Nanobody mutations against an alphaproteobacterial DUF2794 protein

The starting design was a 123-residue nanobody modelled against a helix and a neighbouring strand of a DUF2794 domain-containing protein from Alphaproteobacteria. Every binding outcome here was inferred from computed structures, and nothing was measured.

Target: MQTVSPTARPKPEPVMWTRRELDTILRVYGRFVAQGEWKDYAIDGLRTEAVFSIFRRHSEMPMFSVIKTPADANRQGQFKVVSVSGQILKRGHDLTQVMTVFDKKKFRVID

Starting nanobody: QVQLVETGGGLVQAGGSLRLSCAASGSISSLLAVGWFRQAPGKEREFVATIFVSVGITYYADSVKGRFTISRDNGKNMVYLQMHSLKPEDTAIYYCAAETPSGRSPRGKYQYWGQGTQVTVSS

Computed backbone of the complex, before any changes:
Amino acid sequence: MQTVSPTARPKPEPVMWTRRELDTILRVYGRFVAQGEWKDYAIDGLRTEAVFSIFRRHSEMPMFSVIKTPADANRQGQFKVVSVSGQILKRGHDLTQVMTVFDKKKFRVID
Amino acid sequence: QVQLVETGGGLVQAGGSLRLSCAASGSISSLLAVGWFRQAPGKEREFVATIFVSVGITYYADSVKGRFTISRDNGKNMVYLQMHSLKPEDTAIYYCAAETPSGRSPRGKYQYWGQGTQVTVSS
């Protein structure tokens, strides 16, 4: 049985994370997974943005999303972290700097 | 386009050890994650362990923490699951699975799967 790919749609290239961007996210993600705080993730390449979603438990909504929106690069920066409510927790031009939003939470849970 | 082949399963006494191997047809350094899952007869497939291959970060199901270790050898395109202190409850078909960085990765669902290797732990 042959899987037939749809051939009807030339679409714009999706926005994808680069390997370096994913590694940056995963180094932070891995700390929280090792502590049992985060349980699951999802990665999506969409037309306007790339998304790394973080889940505390198996649920329908992510607890946090890390988002790259290249169209925002010339404004407040193409990277942001948003909460489950959609509120922007931090944004900027440098992914490593934006990921430091999670350092505040790590600091508060250190025993 | 990634093919995965598991080896190393078998029969072992409770308290014993086994090492499972997963050989990938392509370079594992191009993958995001490689994981092990298992399925006992009549039960749903369950997560065992994952390694993020580029950064070496691992995580485990609670039921296997401290007993199982996932690791990789990028040069041999291999991922391993070292299992110690095996229990009859660990009896299952163990599957290697891989996820790529290329986008649509539904939560908890890996894109490529091996055919599985049987692990049987006798009491």

Numbering runs sequentially along each chain, with no antibody scheme. The binder's CDR1 backbone hydrogen-bonded to target R19, while its L32 lay against target Y41 and I43. CDR2 covered the helix, with binder F52 on target L26, Y29 and Y41. In CDR3, binder S105 paired backbones with target I43, and binder R107 reached target D40, F55 and S59.

1. The first mutant combined E to P at position 99 with S to R at position 102. Binder E99 had hydrogen-bonded to and rested on target Y41, and S102 had grazed target M16. So here's the deal with this pair: it was predicted to bind far worse. No reliable pose emerged. Proline cannot make that hydrogen bond and may have distorted CDR3, but either mutation could have been responsible.

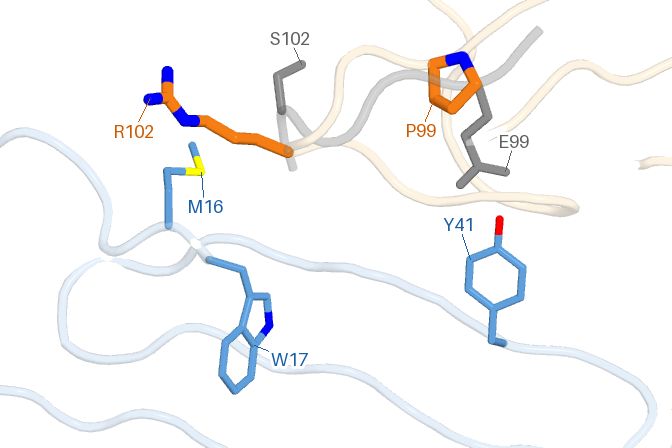
E to P at 99 and S to R at 102 near target M16, W17 and Y41, with old side chains gray, new ones orange and target residues blue. The close-ups each come from a single predicted structure, whose polar contacts are dashed; a bond that most other predictions lack is treated as absent in the text.

2. Next came V to A at position 34, a CDR1 site with no lasting target contact. With alanine, the binder appeared in the model to bind about as tightly. Alanine made no steady contact either, which probably explains the indifference. The starting design was kept.

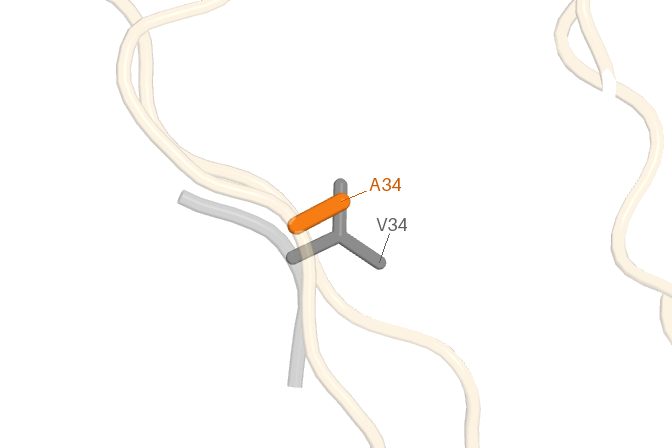
V to A at 34, with no target residue close enough to draw.

3. This mutant paired V to I at position 55 with P to M at position 101. The valine had sat on target D23 and R27, and the proline had only brushed M16, R19 and L22. The pair was a predicted gain for binding. Binder I55 additionally reached target L26, and M101 settled onto R19 and L22. Larger hydrophobic side chains plausibly covered the helix's leucines better, though neither mutation was tested alone. Both were carried forward in the best design so far.

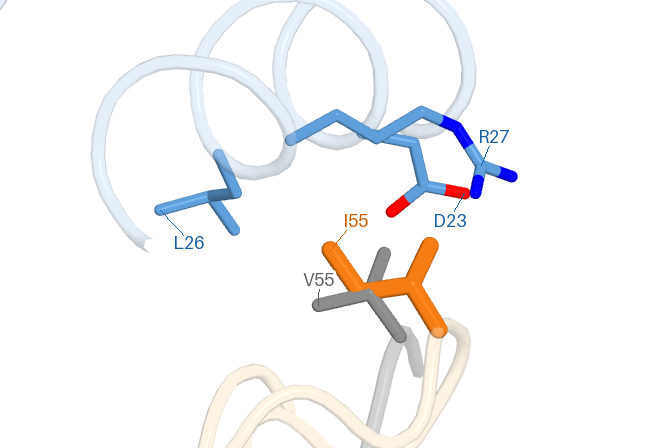
V to I at 55 beside target D23, L26 and R27.

4. S to F at position 54 replaced a serine that leaned on target R19 and hydrogen-bonded to it and D23. This variant was predicted to bind far worse. Phenylalanine still touched R19 but made neither bond, and binder S30 lost its backbone bond to R19. A new salt bridge from binder D62 to target K39 did not compensate. This charged spot likely suited a small hydroxyl better than a ring.

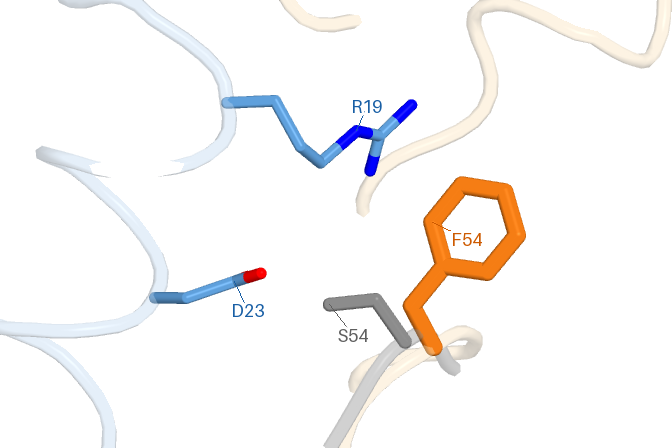
S to F at 54 beside target R19 and D23.

5. I to Y at position 55 came with Y to I at position 59. The isoleucine had covered target D23, L26 and R27, and the tyrosine had touched V33. With both, the modelled binder held on much less tightly. Binder Y55 missed target L26, although I59 reached Y29, V33 and Y41. Binder S54 and E99 also stopped packing on target R19 and Y41, respectively. The swaps may have unseated CDR2, but their effects could not be separated.

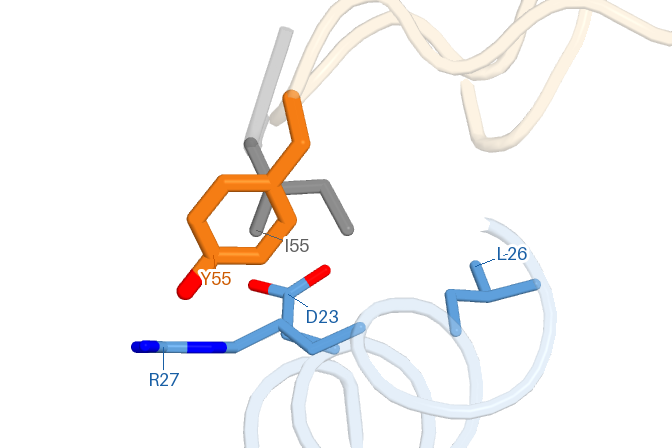
I to Y at 55 beside target D23, L26 and R27.

6. K to E at position 109 reversed the charge of a CDR3 residue with no steady target contact. It was a computed gain for binding. Binder E109 only skimmed target W38 and K39, but binder F37 and F47, both framework residues, joined Y59 in packing on W38. Binder S54 gave up its hydrogen bond to target R19. Removing a positive charge near K39 may have let this aromatic cluster close. The mutation joined the best design so far.

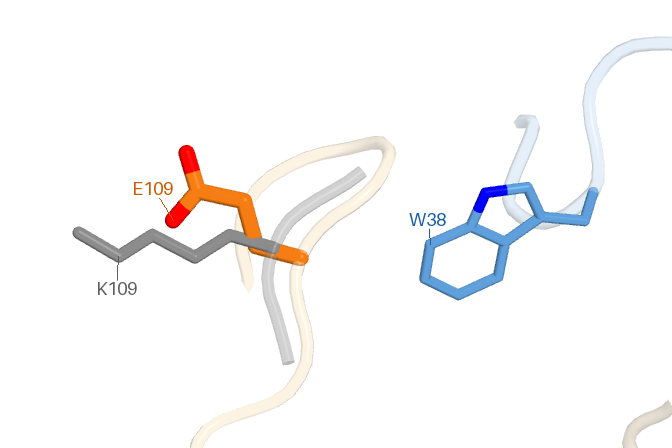
K to E at 109 near target W38.

7. S to T at position 102 added a methyl group to a residue that barely reached target M16. Here the prediction was much weaker binding. Threonine grazed M16 and I43, while binder F37, F47 and Y59 all came off target W38. Branching might have altered the shape of CDR3, but the local contacts did not explain so large a drop.

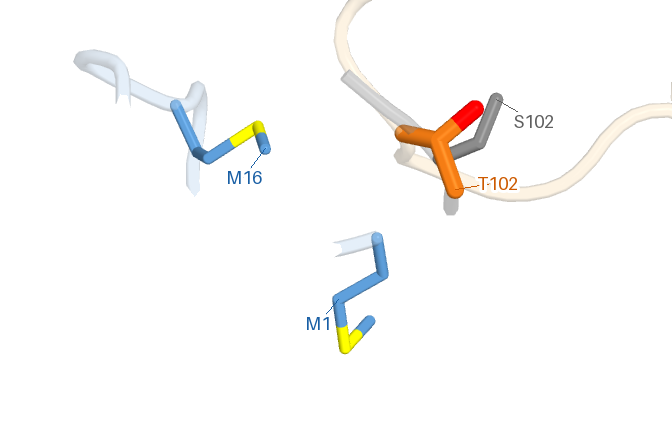
S to T at 102 with target M1 and M16.

8. V to A at position 34 was combined with S to T at position 102. The valine had no steady partner, and the serine had skimmed target M16. With these, the binder was expected to bind far less tightly. Contacts at both positions stayed as they were, yet the cluster on target W38 disappeared. That resembled threonine alone, so alanine apparently offered no rescue.

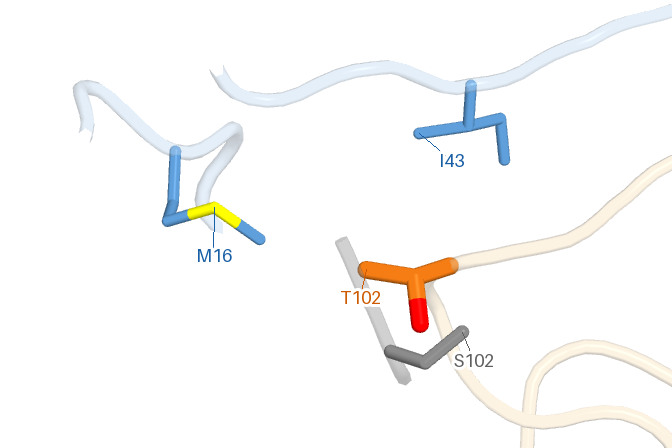
S to T at 102 near target M16 and I43, with the old binder laid onto the new pose.

9. S to T at position 102, the site next to target M16, was paired with P to K at position 106, whose backbone had hydrogen-bonded to target K39. The pair was a large predicted loss. Threonine still brushed M16, but lysine found no steady partner. Binder L32 left target L26, and binder F37 and F47 left W38. Since threonine had been costly alone, lysine's share was unclear.

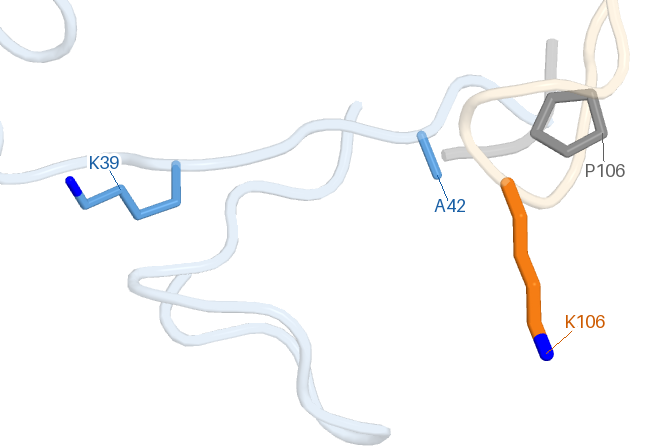
P to K at 106 near target K39 and A42.

10. P to K at position 106 was then made alone, replacing the proline bonded through its backbone to target K39. The deal with this one was far weaker predicted binding. Lysine lost that bond and merely grazed target A42, and the same L26 and W38 contacts went. Proline probably held the loop in shape, and a positive charge near K39 may have added repulsion.

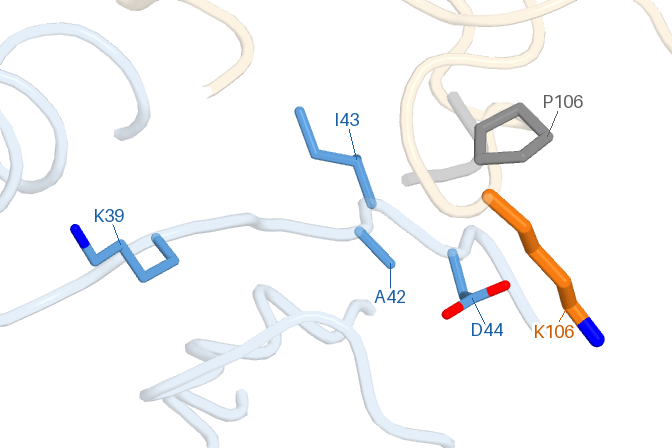
P to K at 106 with target K39, A42, I43 and D44.

11. E to K at position 99 replaced a glutamate that now lay against target K39 and Y41, salt-bridging the first and hydrogen-bonding to the second. With lysine, the binder appeared much weaker in the prediction. Of those contacts only packing on Y41 survived, and binder F37 and Y59 slipped off target W38. The reversal likely turned attraction to K39 into repulsion.

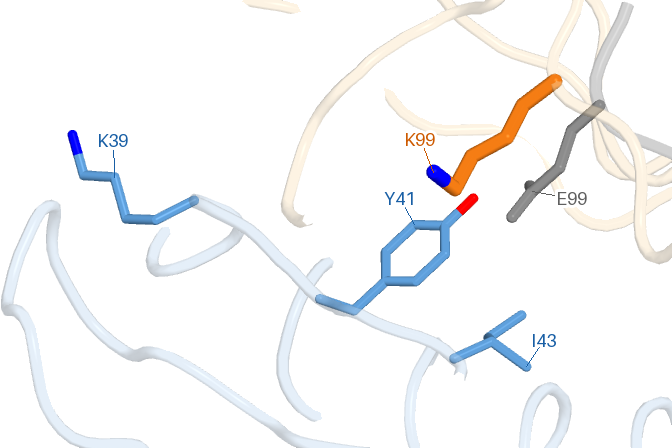
E to K at 99 beside target K39, Y41 and I43.

12. T to G at position 100, which had no steady target contact, accompanied S to T at position 102, which had grazed target M16. Together they were a large computed loss. Neither new residue held a contact, and the W38 cluster on the target came apart. Glycine may have loosened CDR3, but threonine at 102 could have accounted for the result alone.

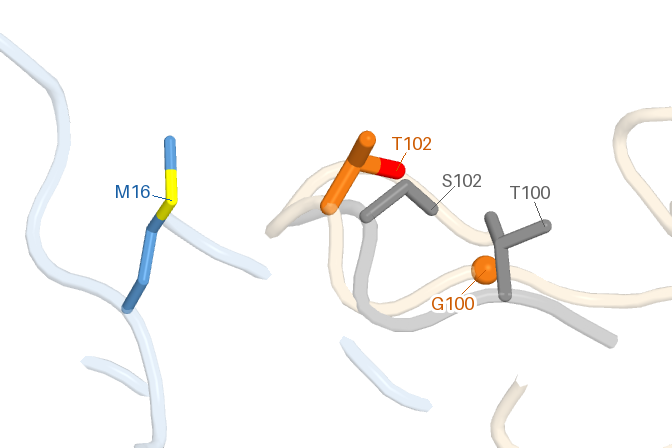
S to T at 102 and T to G at 100 near target M16.

13. E to K at position 99 was joined by S to T at position 102. The glutamate had bonded to target K39 and Y41, and the serine had brushed M16. This variant was predicted to bind far worse. Threonine now rested properly on M16, but lysine scarcely reached Y41, and the packing around target W38 was lost. Each mutation had been costly alone, and closer contact with M16 evidently did not offset that.

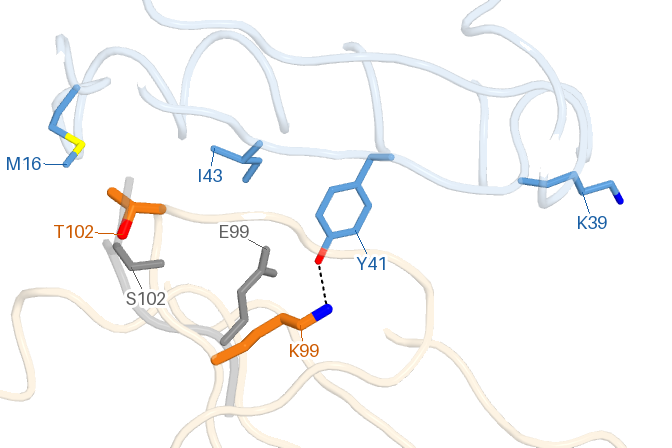
E to K at 99 and S to T at 102 with target M16, K39, Y41 and I43.

14. I to M at position 55 came with Y to F at position 59. The isoleucine had covered target D23, L26 and R27, and the tyrosine Y29, V33 and W38. With these, modelled binding was much weaker. Methionine kept only R27, phenylalanine traded W38 for Y41, and binder F37 and F47 also left W38. As with tyrosine at 55, the reach to L26 vanished. Isoleucine's shape may have mattered, but position 59 changed both times too.

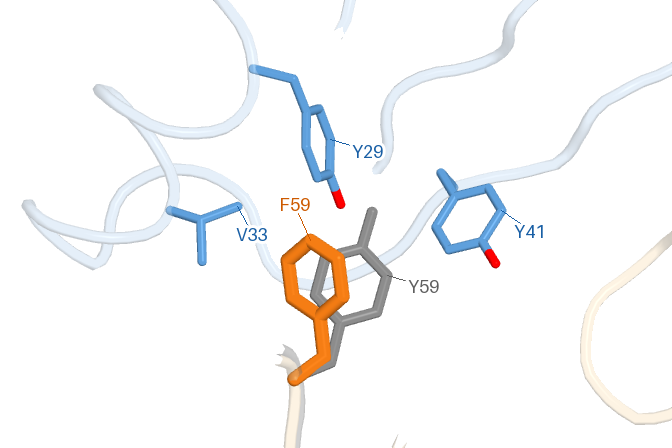
Y to F at 59 near target Y29, V33 and Y41, with the old binder laid onto the new pose.

15. L to F at position 32 enlarged a CDR1 side chain nestled against target L22 and L26. It was a large predicted loss, and the complex could not be modelled with confidence. The rigid ring may have been too bulky for that spot, though there were no trustworthy contacts to confirm it.

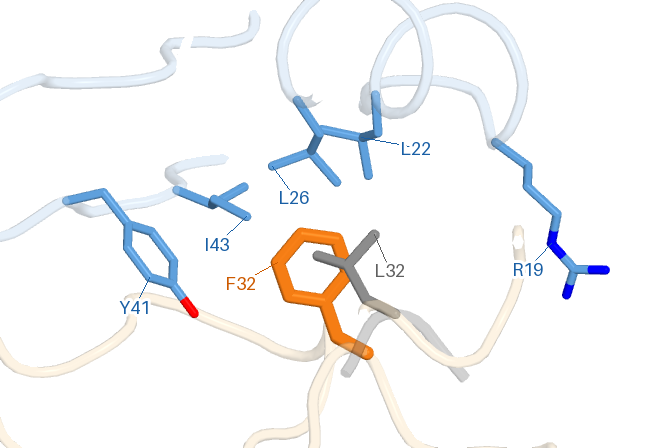
L to F at 32 among target R19, L22, L26, Y41 and I43.

16. R to P at position 107 removed an arginine that lay on target D40 and F55, salt-bridged D40 and hydrogen-bonded to the backbone of R56 and S59. The predicted result was far worse binding. Proline kept the packing but none of those bonds, and the cluster on target W38 dissolved. The site seemed to need arginine's charge and long reach.

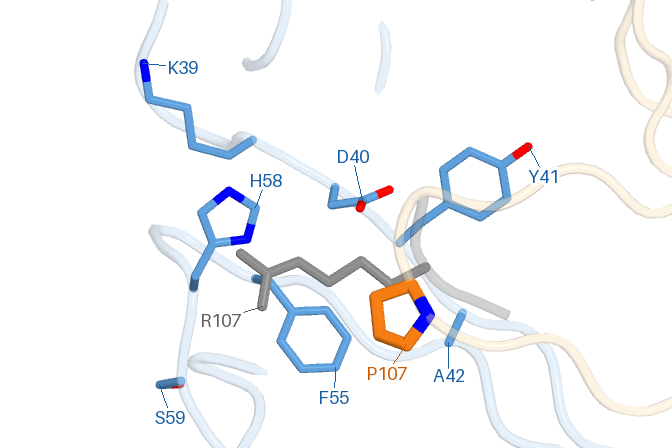
R to P at 107 with target residues including D40, F55 and S59.

17. L to D at position 31 changed a residue that bonded to target R19 through its backbone. With aspartate, the binder was expected to bind much less tightly. The backbone bond remained and no salt bridge to R19 formed, while binder F37, F47 and Y59 left target W38. Leucine may have supported CDR1 from within, but the local contacts gave no explanation.

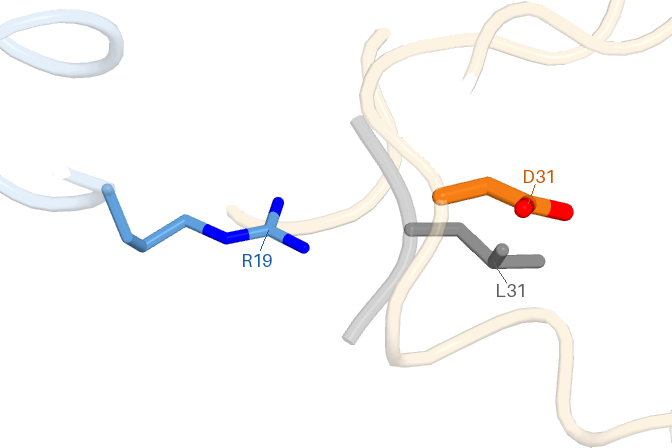
L to D at 31 beside target R19.

18. E to K at position 99 was combined with P to K at position 106. Both old residues had bonded to target K39, and the glutamate also to Y41. The pair was a large computed loss. Binder K99 only packed on target Y41, K106 skimmed Y41 and A42, and the W38 cluster was gone despite new backbone bonds elsewhere. Both lysines had been costly alone, and added positive charge again seemed unwelcome near K39.

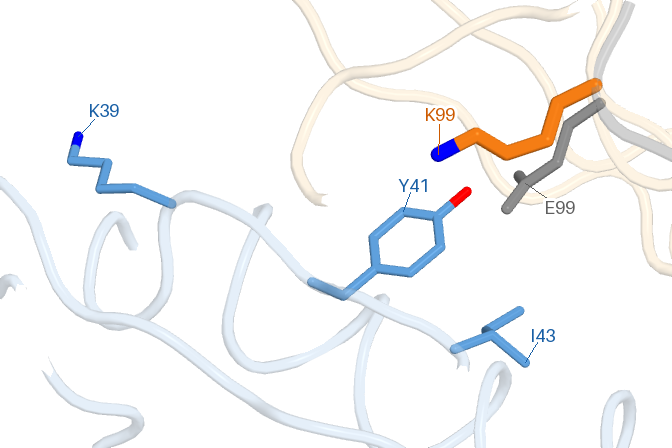
E to K at 99 near target K39, Y41 and I43.

The best design overall was mutant 6, carrying V to I at position 55, P to M at position 101 and K to E at position 109. It was predicted to bind far better than the start, with moderate confidence in its interface.

Final nanobody: QVQLVETGGGLVQAGGSLRLSCAASGSISSLLAVGWFRQAPGKEREFVATIFVSIGITYYADSVKGRFTISRDNGKNMVYLQMHSLKPEDTAIYYCAAETMSGRSPRGEYQYWGQGTQVTVSS

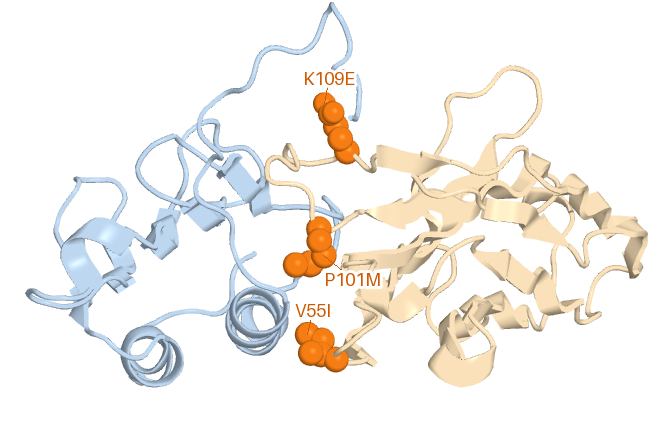
The whole final complex, with the target pale blue, the binder pale orange and side chains that differ from the start as orange spheres.

On the target's helix, the predictions favored hydrophobic cover for L22 and L26 from binder L32, F52, I55 and M101, plus a small hydroxyl at binder position 54 for target D23. They also favored aromatics at binder positions 37, 47 and 59 around target W38, a cluster disrupted in nearly every later mutant that lost predicted binding.

In CDR3, they favored glutamate at 99 for target K39 and Y41, glutamate over lysine at 109, and arginine at 107 for target D40 and the nearby loop. Serine at 102 and proline at 106 were preferred, perhaps because they preserved the loop shape that let binder G103, S105 and G108 pair backbones with target G45, I43 and K39. The things to avoid, by these predictions, were lysines near target K39, phenylalanine at binder 32 or 54, aspartate at 31, proline at 107 and even the small step to threonine at 102.